Engineer: What surface does this minibinder cover on the Nocardia DUF2505 family protein?

Target: MSRSVHHTTPYPYPDELFHRALHSRDYWEQRIREIDGPEAELAAFDITPSGALVTVSTVIPASALPGPAATFRPNGVRYRYSESWSDPADGVARGRMQGQVEGMTISLGADLLVRRTDAGCEFSMSGSIEARVPLIGRLIEADMGKTFTSTAAAIDEFTMKWLENAA

Starting binder: HDDDDDDDDDDDDDIAARLVAALIAFILFLAAVQDLDKEETRETLRELIERFPNGQVTPDELREALNYAFVFMFLFFHFHFRHHHH

Analyst: Its three helices cover a hydrophobic stretch from target Pro134 to Ile140, polar Asp143 and Lys146 beyond it, and a patch around target Ile60 and Phe72. All structures and outcomes here are computed, not measured.

Engineer: I'm tempted to drop the binder candidate with p.Asp35Thr and p.Arg51Asn. Would I miss an improvement?

Analyst: No, drop it; predicted binding declines. Binder Asp35 has a backbone hydrogen bond with target Lys146, and binder Arg51 grazes target Leu135. The candidate can't be placed reliably, so the cause is unclear.

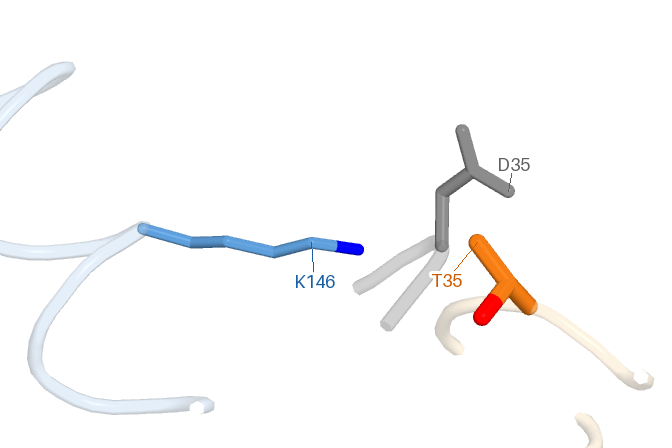
Mutation p.Asp35Thr beside target Lys146, with the old side chain gray, the new one orange and target residues blue. Dashes in these pictures mark polar contacts in a single prediction; a bond that most other predictions lack is treated as absent in the text.

Engineer: Does predicted binding rise after p.Gln34Arg and p.Val71Leu?

Analyst: Yes, sharply, and this becomes the parent sequence. Binder Arg34 keeps glutamine's hydrogen bond to target Thr147, while its positive charge adds a salt bridge to Asp143. Binder Leu71 still meets target Val77 and Met104, trading Arg73 for Phe72. Either charge pairing or better hydrophobic fit could be responsible.

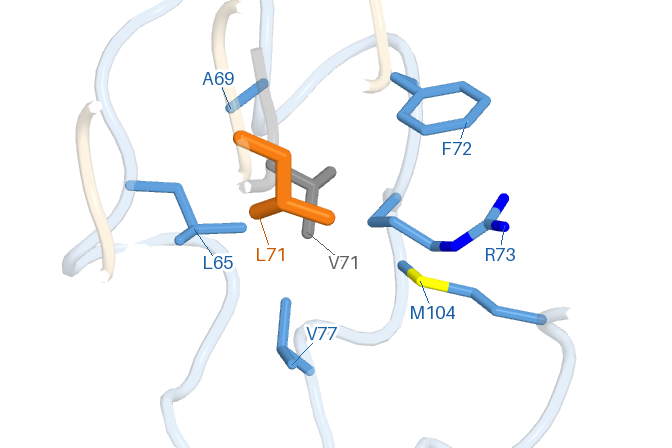
Mutation p.Val71Leu among target Phe72, Arg73, Val77 and Met104.

Engineer: I need something at least as good as the parent sequence. Does p.Pro53Arg clear that bar?

Analyst: Yes, it's predicted to surpass it, so it stays. Neither residue contacts the target steadily. Removing proline may relax the second helix, where binder Leu48 now rests against target Leu135.

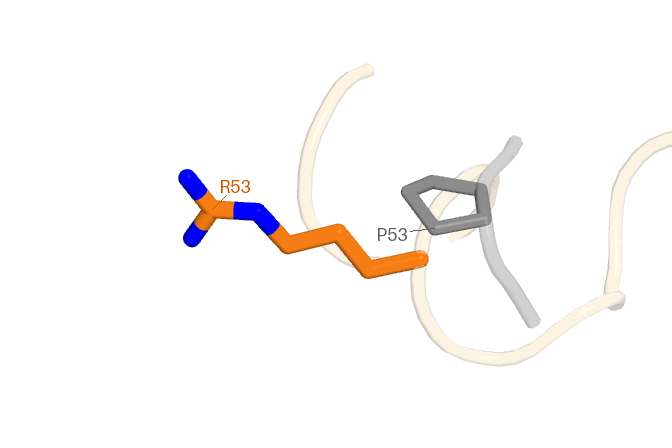
Mutation p.Pro53Arg, with no target residue near enough to draw.

Engineer: What is the net effect of p.Thr44Ile, p.Tyr68Val and p.Phe70Ala?

Analyst: A predicted gain in binding; all three carry forward. Binder Thr44 only brushes target Leu135, whereas isoleucine lies against Arg138 and Leu139. Binder Val68 retains tyrosine's partners and adds target Ile140. This nonpolar packing may outweigh binder position 70 losing target Pro66, Pro68 and Ala69, though no mutation earns credit alone.

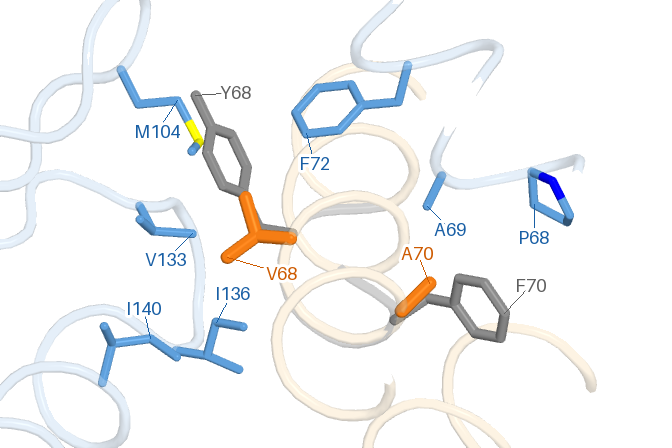
Mutations p.Tyr68Val and p.Phe70Ala near target Pro68, Ala69, Val133 and Ile140.

Engineer: Could p.Glu64Ile weaken the interaction?

Analyst: Unlikely; it's expected to stay similar, so the parent sequence stands. Both side chains lean on target Pro134, suggesting that contact needs no charge.

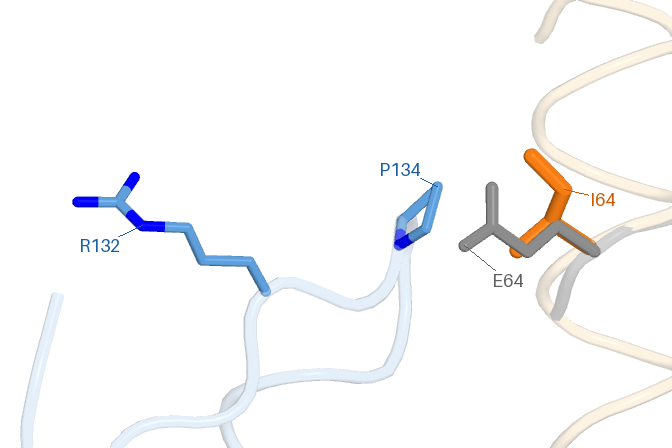
Mutation p.Glu64Ile beside target Arg132 and Pro134.

Engineer: Would discarding the candidate with p.Leu23Trp and p.Val68Phe cost me an improvement?

Analyst: No, discard it; computed binding drops steeply. Binder Leu23 fits against target Leu135 and Ile136, and binder Val68 against target Phe72, Met104, Val133 and Ile140. The candidate has no dependable placement. Crowding is plausible, but position 68 holds tyrosine in earlier designs, so a ring there isn't necessarily the problem.

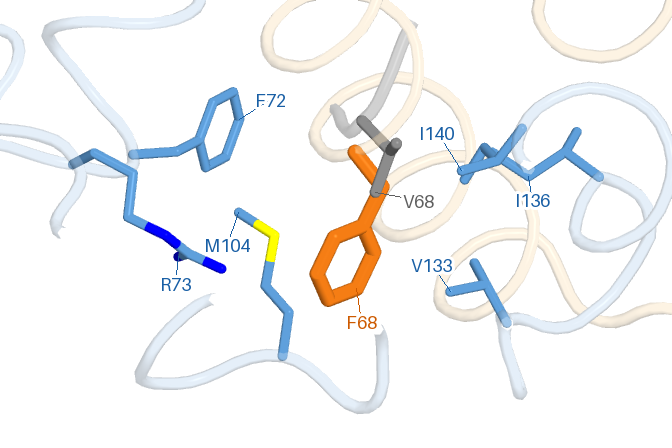
Mutation p.Val68Phe among target Phe72, Met104, Val133 and Ile140.

Engineer: Does modelled binding go up with p.Leu48Val?

Analyst: No, it stays about flat, and leucine remains. The shorter valine nearly loses target Leu135, perhaps tolerably because several other binder residues surround it.

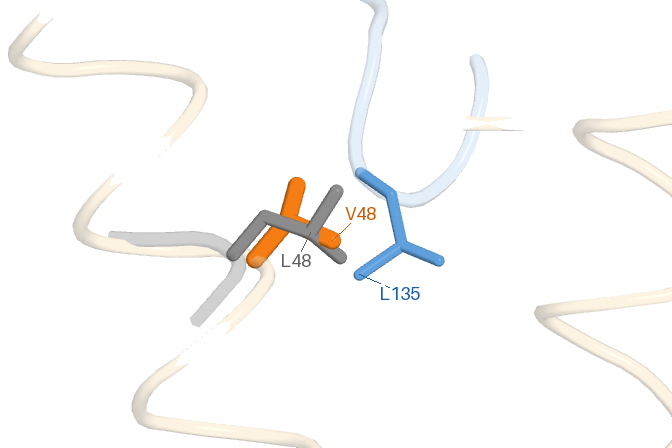
Mutation p.Leu48Val beside target Leu135.

Engineer: Does a candidate with p.Arg34Tyr, p.Ala65Tyr and p.Arg82Leu at least match the parent sequence?

Analyst: No, it's predicted to fall far short. Replacing binder Arg34 and Arg82 removes the charges paired with target Asp143 and Glu39, and tyrosine may not fit where alanine nestles against target Leu135 and Ile136. Without a trustworthy model of this complex, those remain inferences.

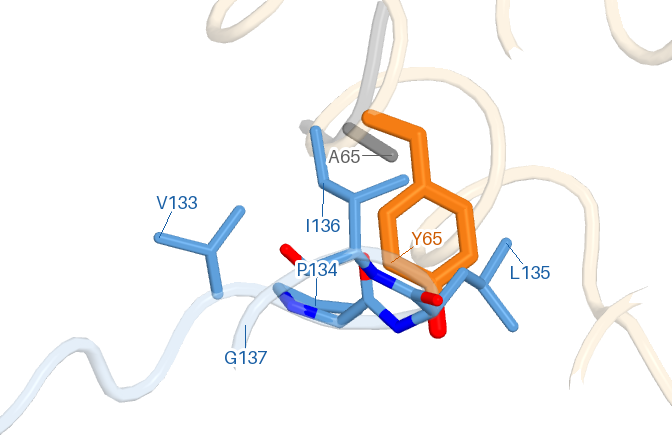
Mutation p.Ala65Tyr, laid onto the parent sequence's pose, near target Pro134, Leu135 and Ile136.

Engineer: How do p.Asn67Gly and p.Leu75Phe come out on balance?

Analyst: As a net gain in predicted binding; both join the parent sequence. Binder Gly67 has less contact with target Phe72 than asparagine does. Binder Phe75 skims target Ile60, like leucine, and also Val77. That explains little, although elsewhere binder Phe26 gains target Ile140 and binder Ala70 gains target Pro68 and Ala69.

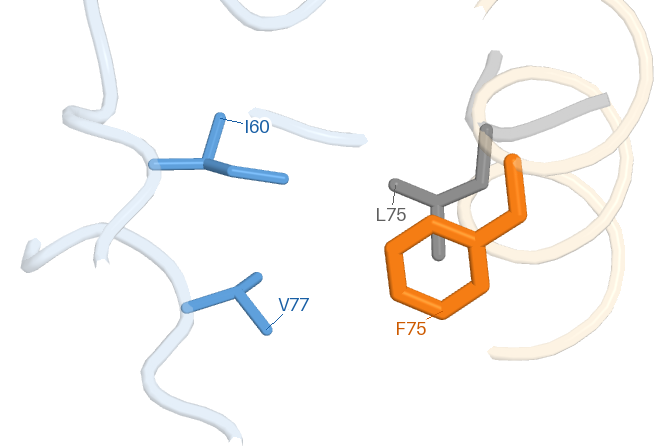
Mutation p.Leu75Phe near target Ile60 and Val77.

Engineer: Might p.Glu40Val with p.Ala65Trp loosen the interaction?

Analyst: Yes, it's predicted to weaken greatly, so neither is kept. Binder position 40 loses its salt bridge to target Arg3. Binder Trp65 hydrogen-bonds to the backbone of target Pro134 but lacks alanine's contact with Ile136, and binder Leu23 loses target Leu135 and Ile136. The large ring may wedge that loop away.

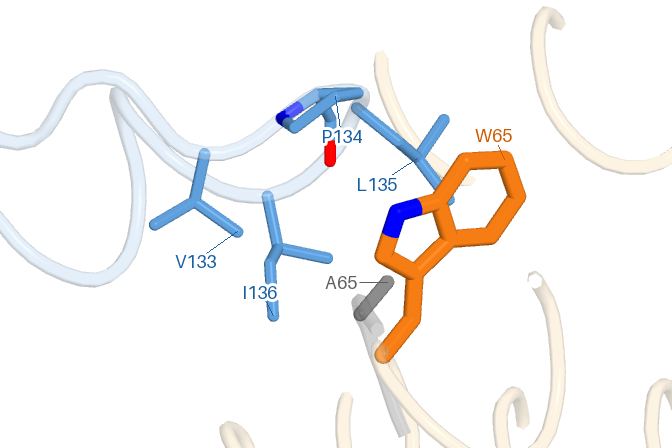
Mutation p.Ala65Trp beside target Pro134, Leu135 and Ile136.

Engineer: If I skip the candidate combining p.Glu43Lys, p.Glu64Lys and p.Phe74Arg, do I miss something better?

Analyst: No, skip it; expected binding declines severely. Reversing binder Glu43's charge ends its salt bridge with target Arg138. Binder Arg74 abandons phenylalanine's target partners Ile60, Leu65 and Pro66, a greasy patch probably unsuited to charge. Binder Lys64 still touches target Pro134.

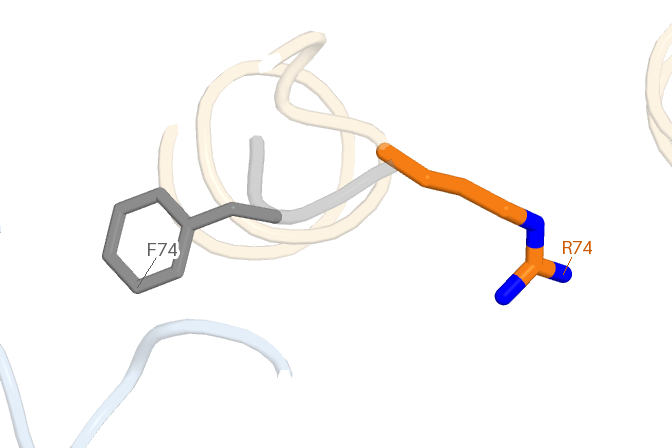
Mutation p.Phe74Arg, with the old binder laid onto the new pose and no target residue near enough to draw.

Engineer: Tell me whether predicted binding rises after p.Leu48Phe, p.Val68Ser and p.Arg82Leu.

Analyst: No, it falls a long way, so the parent sequence holds. Binder Phe48 keeps target Leu135, but small, polar Ser68 loses target Phe72 and Ile140, retaining only Val133. Binder Leu82 settles against target Asp36 and Gly37, without arginine's salt bridge to Glu39. Both losses may contribute.

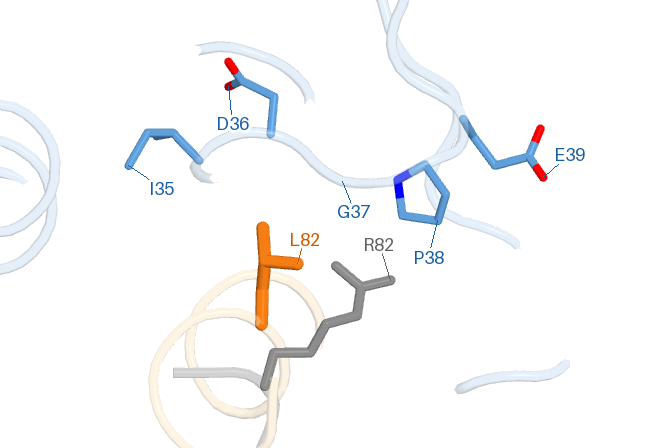
Mutation p.Arg82Leu near target Asp36, Gly37, Pro38 and Glu39.

Engineer: Do p.Arg34Asn, p.Asp35Leu and p.Leu36Arg together meet the parent sequence's standard?

Analyst: No, the prediction puts them far below it. Binder Asn34 hydrogen-bonds to target Asp143 but lacks the salt bridge and the bond to Thr147. Binder Leu35 loses the backbone bond to target Lys146, though binder Asn34 gains one. Binder Arg36 keeps target Leu139 but loses Ala142 and Lys146. The grip on this target helix seems to suffer in several places.

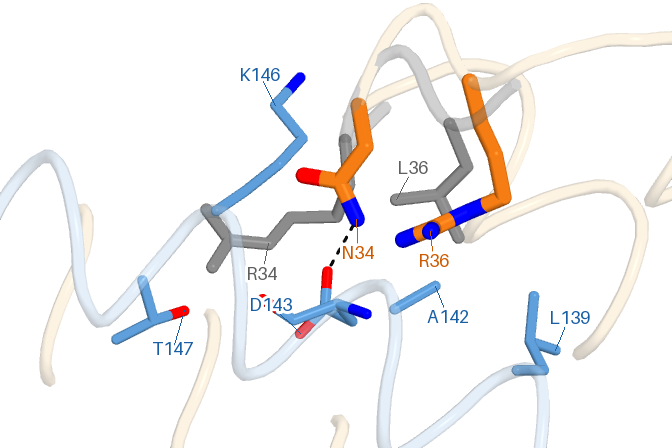
Mutations p.Leu36Arg and p.Arg34Asn near target Leu139, Ala142, Asp143, Lys146 and Thr147.

Engineer: What do p.Leu48Met, p.Phe72Trp and p.Phe79Ile add up to?

Analyst: Essentially no net effect on computed binding, so they aren't adopted. Binder Met48 keeps target Leu135, and binder position 79 has no lasting contact either way. Binder Trp72 preserves the packing against target Ile106, Ile140 and Met144 and adds a hydrogen bond to Asp143, so an extra bond doesn't guarantee a better candidate.

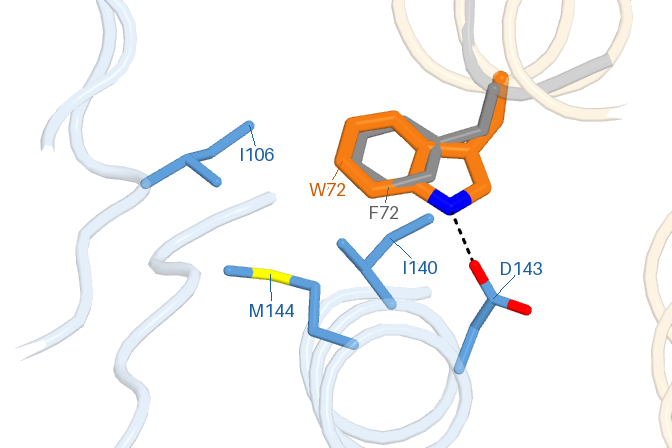
Mutation p.Phe72Trp among target Ile106, Ile140, Asp143 and Met144.

Engineer: Could the interaction suffer from p.Ile27Phe and p.Phe74Tyr?

Analyst: Yes, it's predicted to weaken, and both are left out. Binder Phe27 keeps target Leu139 but loses Ile136, while binder Tyr74 retains phenylalanine's partners. Binder Leu36 and Ile44 also lose target Leu139, so added bulk may disturb neighbouring contacts.

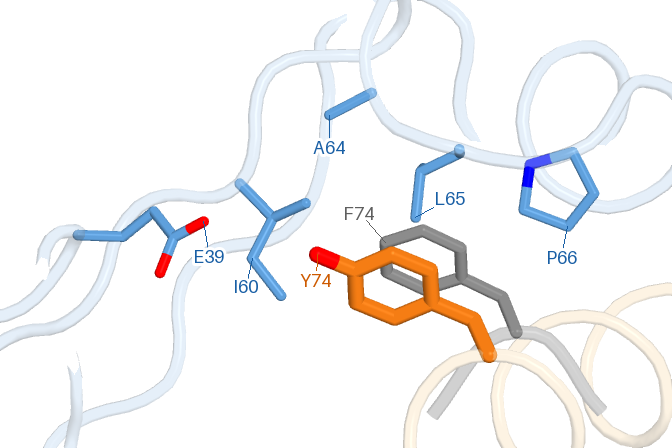
Mutation p.Phe74Tyr near target Ile60, Leu65 and Pro66.

Engineer: Which design is best overall?

Analyst: The one carrying p.Gln34Arg, p.Thr44Ile, p.Pro53Arg, p.Asn67Gly, p.Tyr68Val, p.Phe70Ala, p.Val71Leu and p.Leu75Phe, predicted to bind far better than the starting design.

Its sequence: HDDDDDDDDDDDDDIAARLVAALIAFILFLAAVRDLDKEETREILRELIERFRNGQVTPDELREALGVAALFMFFFFHFHFRHHHH

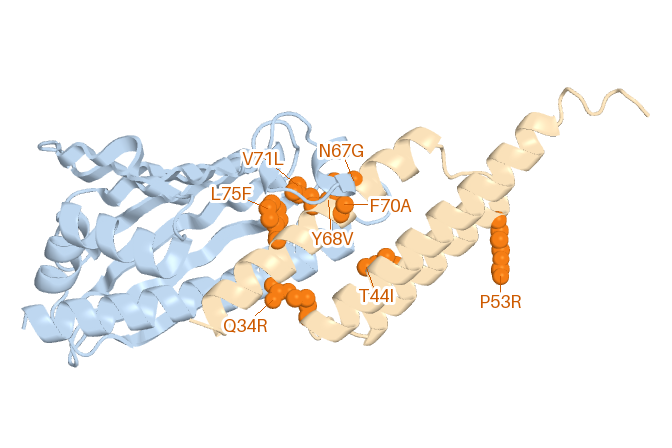
The final complex, with the target pale blue, the binder pale orange and side chains differing from the start as orange spheres.

Engineer: So what does this target want from a binder?

Analyst: The predictions favor a close hydrophobic fit edged with complementary charges. Aliphatic binder residues Leu23, Ile27, Leu36, Ile44 and Val68, with small Ala65, enclose the target stretch from Val133 to Ile140. Binder Leu71 meets target Val77 and Met104, an aromatic at binder position 72 covers target Ile106 and Met144, and binder Phe74 covers the target's Ile60 patch.

Around that core, they favor binder Arg34 and Arg82 facing target Asp143 and Glu39, binder Glu40 and Glu43 facing target Arg3 and Arg138, and binder Asp35 beside target Lys146. Away from the interface, arginine beats proline at binder position 53, while contact positions 48 and 64 tolerate some change.

They argue against large rings at binder positions 23, 27 and 65, polar or charged residues at 36, 68 and 74, and removing the salt bridges. Those warnings come from combined mutations, so each position's share remains uncertain.